Client: How can a small binder grip a site where greasy helical patches lie among acidic side chains and an exposed loop?

Consultant: It has to cover the nonpolar parts while giving the polar groups partners. The target is a hemerythrin domain-containing protein from Actinomycetes. Every complex we discuss is modeled, so binding outcomes are predictions rather than measurements.

Client: The target sequence is: MCHYCGCRDMPLIKEFIAEHEAVYNLSGDIRRALESGDIDTARRDLVEIQRQLTEHWAGEEQGLFAVMRDDPDCTDYIDALEAEHREMTTDLSTADLTTPEGRQQVLASLATLWPHIEKEEDGLFPMSLTTLSGEQWTAAIDAWERVHRRPVRR

The starting minibinder, 84 residues long, is: NEELERELREFKKILLAAMPEPRNPEIDKLLREAIREQSEIVSYINIKMMEEDPDDVFEDPETQRKFEQLKENLKYLQSLLKRR

A model of the two together, with the target as the first chain:
């Protein structure tokens, strides 16, 4: 995934893109496990993707999304992205993989992941380049570092 | 640089107009590709401005070429949006 987002060299944004790549690859592993009937692998990977998404979304929502909400042009877009975070959280955490309905619930939820990532990488992240001040970048980076407990790459 | 600020404001308008749900799959694919290219150029310039004196950044021939490409790509983006 070396050219999905033109922002990929920006500090902070490069961390989000790496996180997107990891969760997208894991979502593919879950799909393949479910399609092959390997419920044990799907269950373990479902636990792991929820852990990764929780951390990733916290880093987005407490930082970049929070500072960008000050721009009234961005508020509705960010609200929609956060609603998708909550929808996926609910769908992934309540699915019963022992039932066909629960497996379909996971598959349907994970199918929304790539369009969601595209809205961020092709919409919100480019928007940040046009609107954020240096102070806002610093605040967004600080929030990400508090959530992840490590520095952003430069 | 007043010209860069103007180009960024116009790019923001494109992004806002492109955010609604897709309407034409072929045009929307071209829009996404062009937005990625424009974002790459803006990122390059922003990073250079963080590393160097902003007054010196635009004396660099590669930055001048990127800025000309940024202006051309904006016109292309505007044309795609009209076709959407």
């Amino acid at each position: 995934m070396c050219h999905y987002c033109g922002c990929r060299d920006m500090p902070l944004i490069k961390e989000f893109i790496a996180e997107h790549e990891a969760v997208y690859n894991l979502s593919g592993d879950i799909r393949r496990a479910l399609e092959s009937g390997d419920i044990d692998t799907a269950r373990r990977d479902l636990v792991e993707i929820q852990r990764q998404l929780t951390e990733h979304w916290a880093g987005e929502e407490q930082g970049l999304f929070a500072v960008m909400r000050d721009d009234p042009d961005c508020t509705d877009y960010i609200d929609a992205l956060e609603a998708e975070h909550r929808e996926m959280t609910t769908d992934l955490s309540t699915a019963d993989l022992t039932t066909p309905e629960g497996r379909q619930q996971v598959l349907a939820s994970l199918a929304t992941l790539w369009p969601h990532i595209e809205k961020e990488e092709d919409g919100l992240f480019p928007m940040s380049l046009t609107t954020l001040s240096g102070e806002q970048w610093t605040a967004a980076i600080d929030a990400w570092e508090r959530v992840h407990r490590r520095p952003v790459r430069r | 640089n007043e010209e860069l600020e103007r180009e960024l404001r116009e790019f923001k308008k494109i992004l806002l107009a492109a955010m609604p749900e897709p309407r034409n799959p072929e045009i929307d694919k071209l829009l996404r590709e062009a937005i990625r290219e424009q974002s790459e150029i803006v990122s390059y310039i922003n990073i250079k401005m963080m590393e160097e004196d902003p007054d010196d950044v635009f004396e660099d021939p590669e930055t001048q070429r990127k800025f000309e490409q940024l202006k051309e790509n904006l016109k292309y983006l505007q044309s795609l949006l009209k076709r959407r």

Consultant: We compare each variant with its parent, the best design up to that point. Substitutions always refer to the binder.

Client: Glu37, on binder helix 2, has no steady contact with the target. After E37F, how well does this binder bind?

Consultant: Probably far less well. Phe37 finds no steady partner either, and the binder docks differently. The contacts don't explain why.

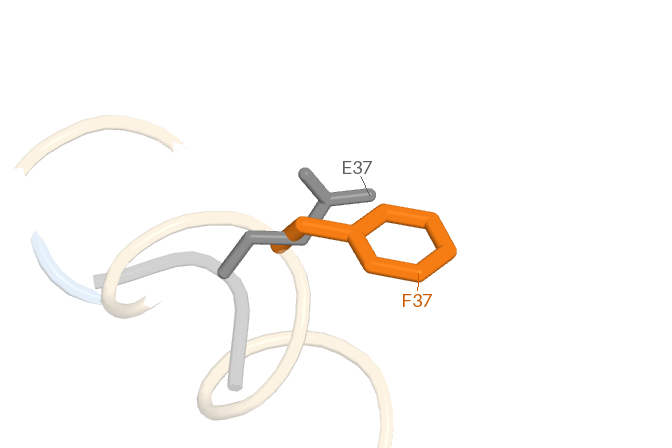
E37F with the old binder laid onto the new pose, old side chain gray and new orange; target residues, blue in these close-ups, are too distant to appear. Throughout, dashed lines are the polar contacts of just the one model drawn; the description keeps to bonds found in a majority of the models.

Client: Binder Phe11 rests on target Thr130 and Leu16 on Asp73 and Met127, both from helix 1, while Arg32 on helix 2 grazes Asp122. Is F11Y/L16F/R32Q worse at binding than the parent?

Consultant: Yes, far worse in the predictions, with no reliable placement on the target. Larger side chains may crowd helix 1, but no single substitution can be blamed.

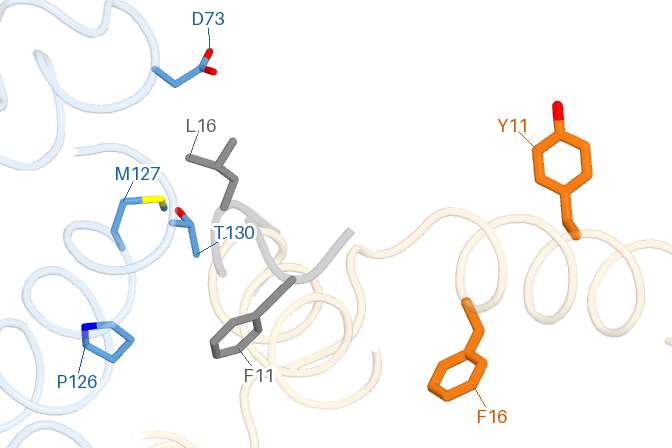
L16F and F11Y laid onto the parent's pose, with target Asp73, Pro126, Met127 and Thr130.

Client: Take L16V/R36K/E40P. Beyond Leu16's packing, binder Arg36 hydrogen-bonds to the target's Tyr4 backbone and salt-bridges Asp122. Binder Glu40 meets Gly6 backbone to backbone and pairs with Arg8. Does this reduce binding?

Consultant: Yes, the predicted drop is large. Val16 keeps its partners, but Lys36 only brushes Tyr4 and Asp122, and Pro40 loses steady contact. Elsewhere, binder Asn46 gains a hydrogen bond to the Leu129 backbone, and Lys12 leaves Thr130. Proline lacks a backbone NH and may distort helix 2.

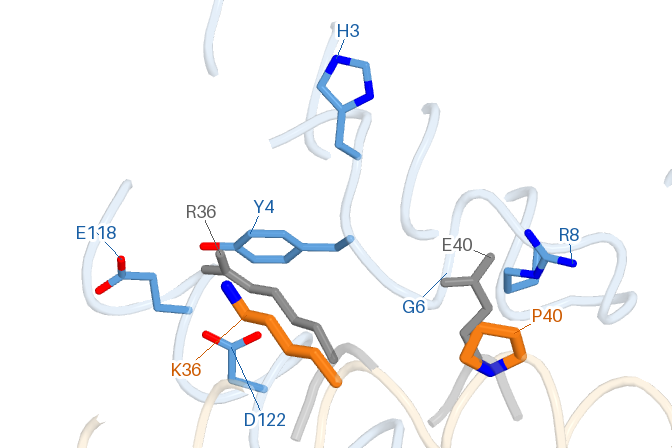
R36K and E40P with target His3, Tyr4, Gly6, Arg8, Glu118 and Asp122.

Client: Binder Lys12, on helix 1, salt-bridges target Asp71 and Asp73 and lies against Met127 and Thr130. Is K12V/E40L, which also replaces the glutamate facing the loop, an upgrade?

Consultant: No, a large predicted downgrade, without a convincing complex. Both substitutions remove charges that complement the target, and either could matter.

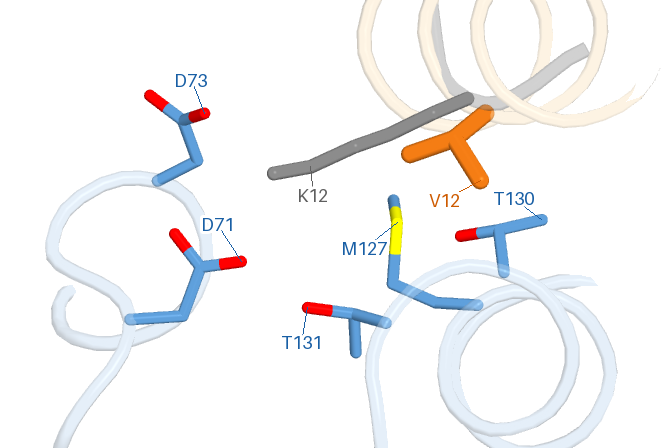
K12V laid onto the parent's pose, with target Asp71, Asp73, Met127, Thr130 and Thr131.

Client: Binder Leu16 and Met19 share target Met127, and Met19 also touches Tyr77. How does binding fare after L16T/M19Y?

Consultant: Probably much worse, as the model finds no trustworthy fit. A short polar threonine and a rigid tyrosine may cover this patch poorly, though their effects can't be separated.

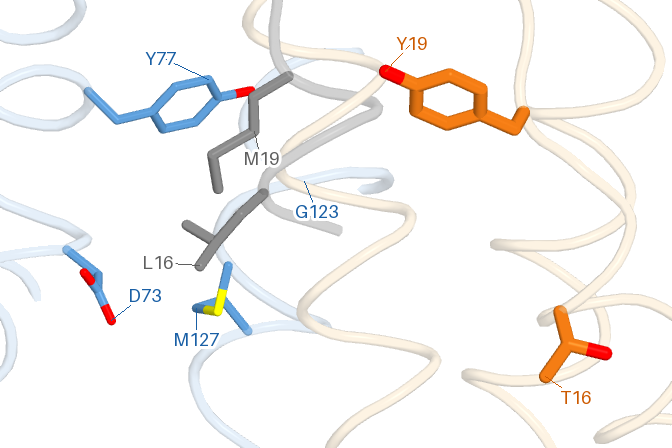
M19Y and L16T laid onto the parent's pose, with target Asp73, Tyr77, Gly123 and Met127.

Client: Binder Leu15, on helix 1, sits on target Pro126 and Met127, Arg32 skims Asp122, and Glu37 has no steady partner. Is L15I/R32I/E37F a worse binder than the parent?

Consultant: No, it is predicted to be better, and becomes the parent. Ile15 keeps both contacts and adds Gly123, Ile32 settles against Asp122, and Phe37 stays out of contact. Closer packing may help, but neither isoleucine is isolated. E37F fares badly alone, so its effect may depend on context.

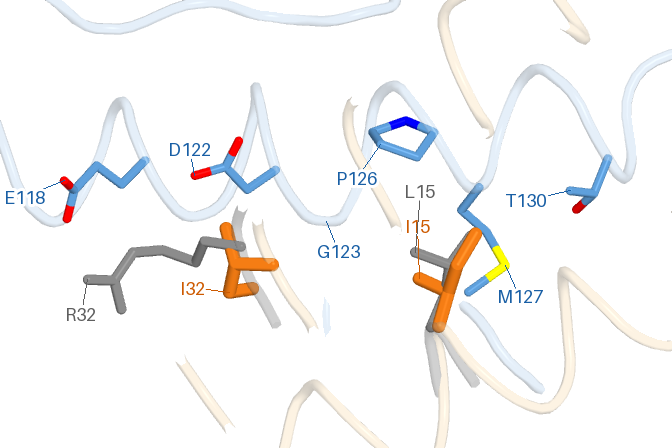
L15I and R32I with target Glu118, Asp122, Gly123, Pro126, Met127 and Thr130.

Client: Binder Lys12 pairs with the target's aspartates, Ile15 covers Gly123, Pro126 and Met127, and Glu40 now hydrogen-bonds to Tyr4 as well as Gly6. Does K12Y/I15L/E40I reduce binding?

Consultant: Yes, sharply, according to the model, which cannot dock it with confidence. Leucine is tolerated at 15 in the starting design, so the lost charges are likelier causes.

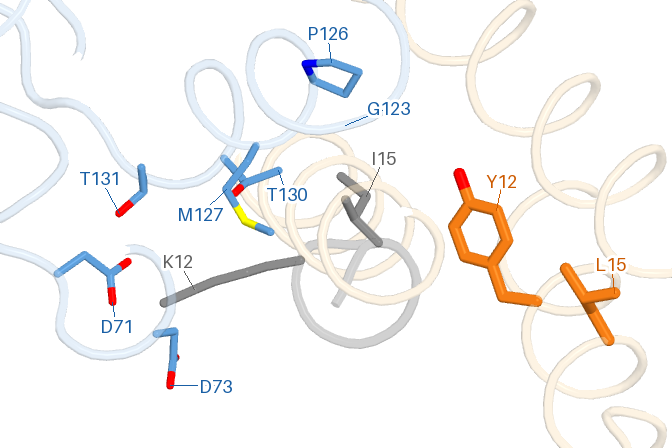
K12Y and I15L laid onto the parent's pose, with target Asp71, Asp73, Gly123, Pro126, Met127, Thr130 and Thr131.

Client: Is E40G alone an upgrade, given that binder Glu40 lies against target Tyr4 and Gly6?

Consultant: No, a steep predicted downgrade, with no dependable pose. Glycine removes the side chain and can loosen a helix. Glutamate's polar reach toward the loop probably matters, which fits the other replacements here.

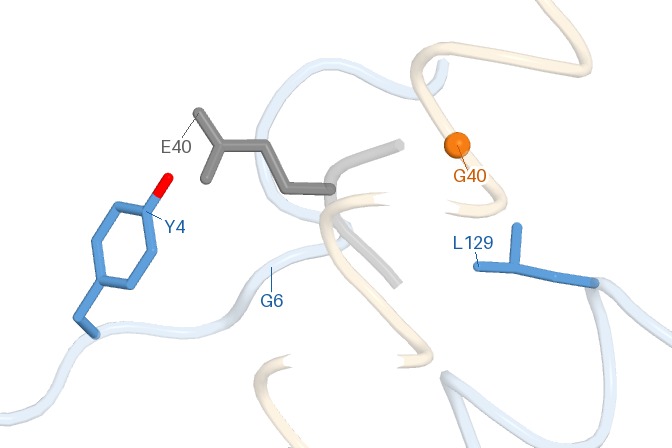
E40G laid onto the parent's pose, with target Tyr4, Gly6 and Leu129.

Client: On binder helix 2, Glu33 makes no steady contact and Asn46 only grazes target Met10 and Leu129. How well does it bind after E33Q/N46L?

Consultant: Probably better than before, and both substitutions carry forward. Leu46 packs against Leu129, Gln33 still has no partner, and Ile32 slips off Asp122. Matching leucine to leucine is a plausible gain, although the charge change could contribute too.

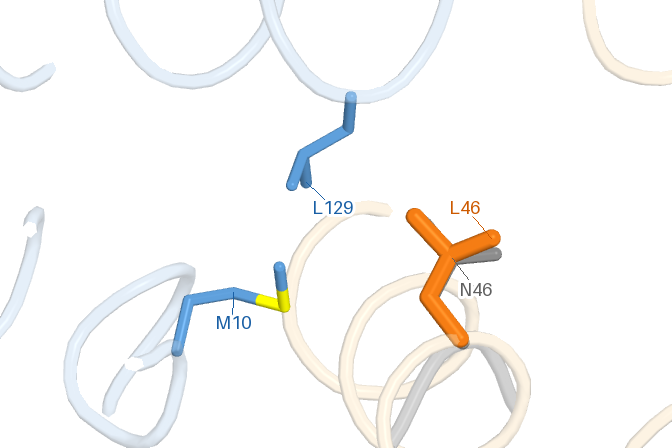
N46L with target Met10 and Leu129.

Client: Binder Leu16 still leans on target Asp73 and Met127. Is L16N worse at binding than the parent?

Consultant: Yes, predicted to be far worse, and its placement is uncertain. A polar amide probably covers methionine poorly. Since the variants carrying phenylalanine, valine or threonine also lose, leucine's shape may count as well.

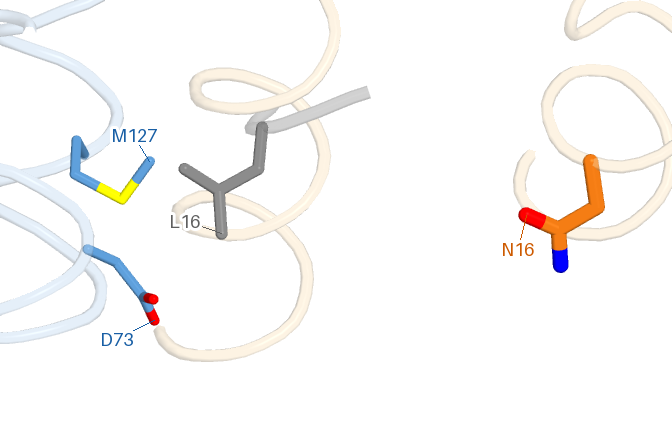
L16N laid onto the parent's pose, with target Asp73 and Met127.

Client: Binder Ile15 touches target Pro126 and Met127, and Ser39, on helix 2, nestles against Gly6. Does I15L/S39K reduce binding?

Consultant: Yes, the expected loss is large, and no credible complex emerges. Lysine may be too long for the space beside the loop, though the change at 15 clouds that reading.

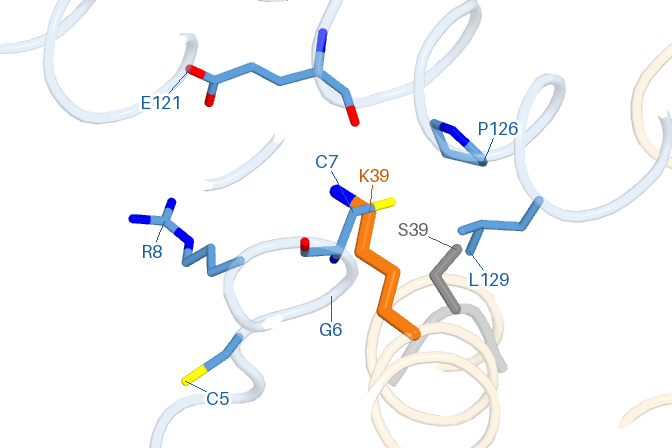
S39K laid onto the parent's pose, with target Cys5, Gly6, Cys7, Arg8, Glu121, Pro126 and Leu129.

Client: Is I15V/E40P an upgrade? It alters the binder's contacts with target Pro126 and Met127, and with Tyr4 and Gly6.

Consultant: No, a major downgrade in the model, which settles on no firm arrangement. Valine offers less packing surface, and proline may again disturb the helix. Either could be responsible.

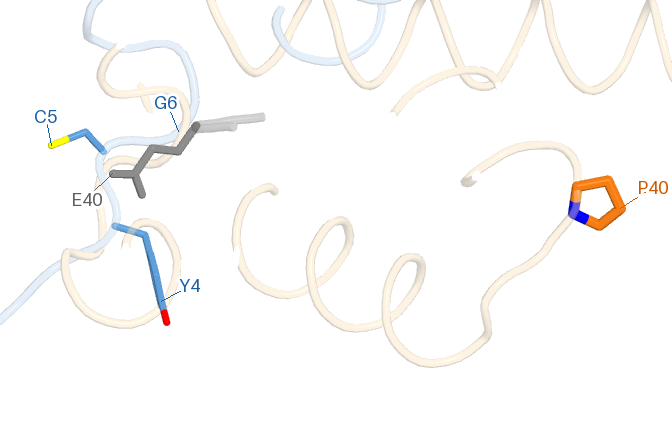
E40P laid onto the parent's pose, with target Tyr4, Cys5 and Gly6.

Client: Binder Arg36 now lies on target Tyr4 and salt-bridges Asp122. What becomes of binding after R36V?

Consultant: It is probably far weaker, with no reliable docking. Valine is short and cannot hydrogen-bond through its side chain, so it likely leaves nearby polar groups unpartnered.

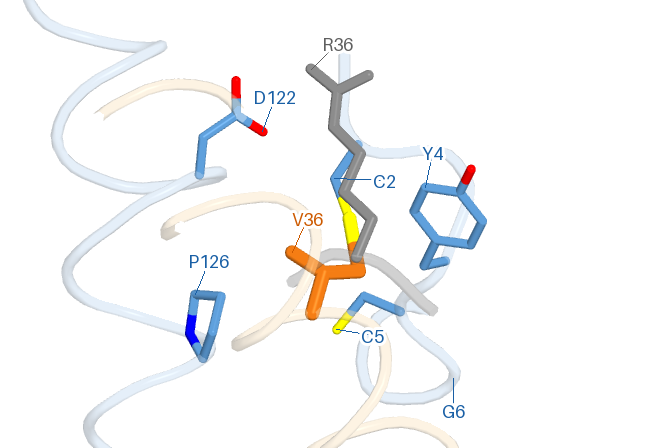
R36V with target Cys2, Tyr4, Cys5, Gly6, Asp122 and Pro126.

Client: R36L/F37G replaces that same arginine and its neighbor, which has no steady target contact. Is this variant worse than the parent?

Consultant: Yes, much worse by prediction, and again the pose is doubtful. Leucine offers target Asp122 no polar partner, and glycine may weaken the helix too.

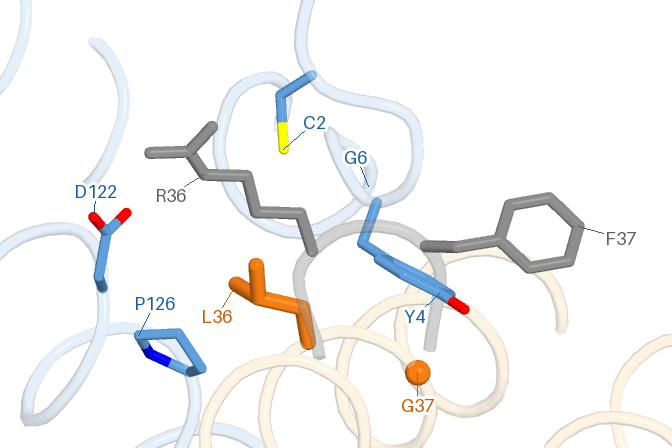
R36L and F37G with target Cys2, Tyr4, Gly6, Asp122 and Pro126.

Client: Binder Ser39 touches target Gly6. Does S39N reduce binding?

Consultant: Yes, predicted binding falls a long way. Yet Asn39 hydrogen-bonds to the target's Cys5 backbone and touches Gly6, Cys7, Pro126 and Leu129. Binder Arg36 gains Cys5 and Met50 gains Trp137, while Ile35 loses Pro126. As with lysine, extra bulk may disturb the seating, so added contacts need not mean a better fit.

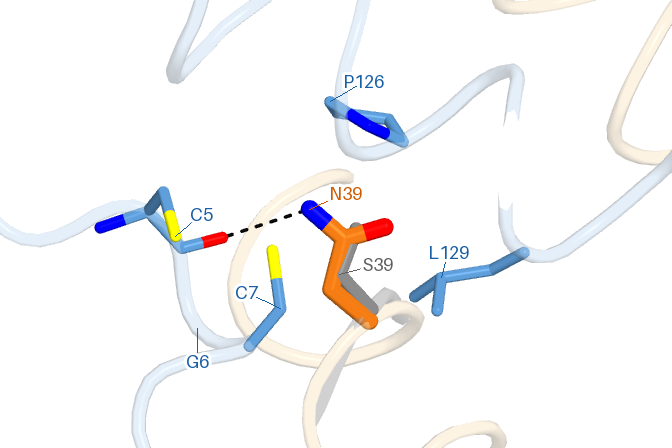
S39N with target Cys5, Gly6, Cys7, Pro126 and Leu129.

Client: Binder Leu8, on helix 1, just brushes target Leu129 and Thr130. Is L8H an upgrade?

Consultant: No, it is a large computed downgrade. His8 does pack against Thr130, so the contacts leave the loss unexplained.

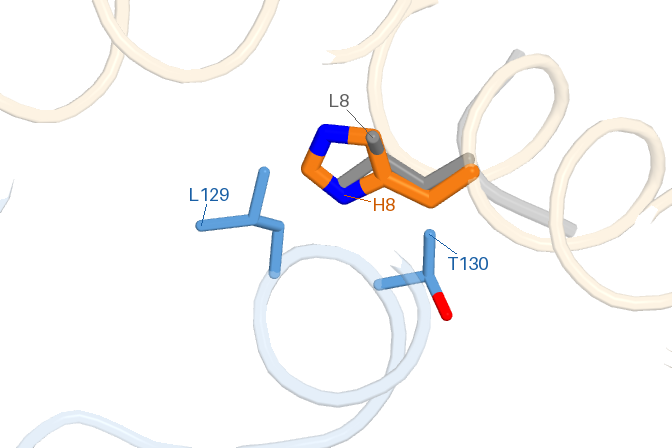
L8H with target Leu129 and Thr130.

Client: Binder Arg36 still spans target Tyr4 and Asp122. After R36Q, how well does it bind?

Consultant: Probably better, and the substitution is kept. Gln36 packs against target Tyr4 and Cys5 and hydrogen-bonds to Asp122 and the backbones of Gly6 and Glu121. Binder Ile32 regains Asp122, while Glu40 loses its backbone bond to Gly6. An amide both donates and accepts hydrogen bonds, which lysine, valine and leucine side chains cannot, and that apparently outweighs the lost salt bridge.

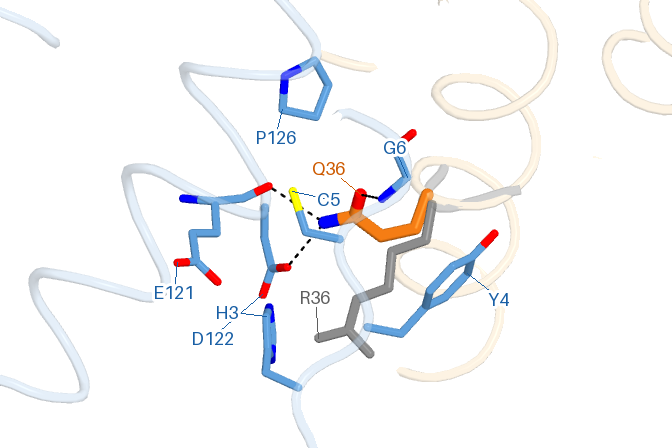
R36Q with target His3, Tyr4, Cys5, Gly6, Glu121, Asp122 and Pro126.

Client: Which design is best overall?

Consultant: The one carrying L15I/R32I/E33Q/R36Q/E37F/N46L. It is predicted to bind far better than the starting design, with a confidently modeled interface.

Its sequence is: NEELERELREFKKIILAAMPEPRNPEIDKLLIQAIQFQSEIVSYILIKMMEEDPDDVFEDPETQRKFEQLKENLKYLQSLLKRR

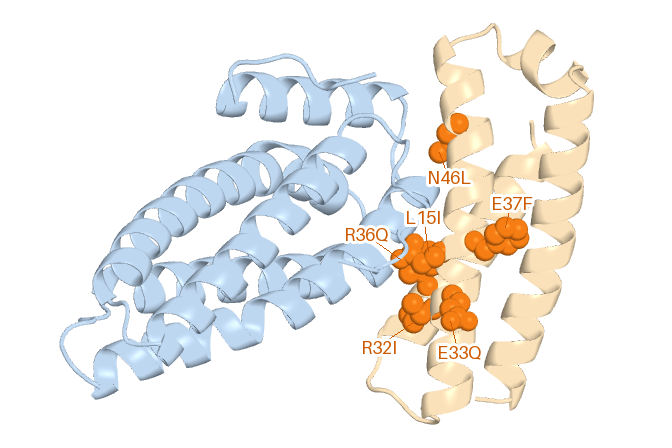
The final complex, target pale blue and binder pale orange, with side chains that differ from the start as orange spheres.

Client: What does this target want from a binder?

Consultant: The predictions favor nonpolar cover over the target's helical patch. Binder Ile15, Leu16 and Met19 surround Met127, Phe11 meets Thr130, Ile35 meets Pro126, and Val42 and Leu46 meet Leu129. Farther along, Ser43, Ile47 and Met50 line the target loop from Asp9 to Pro11.

They also favor well-placed polar groups: a positive Lys12 for target Asp71 and Asp73, a Gln36 amide linking the loop to Glu121 and Asp122, and an acidic Glu40 for Tyr4 and Arg8. Position 39 does best with its small serine.

The clearest things to avoid, from single substitutions, are histidine at 8, asparagine at 16 or 39, valine at 36 and glycine at 40. Proline at 40 and uncharged residues at 12 also look unfavorable in the models, but they appear only in combinations.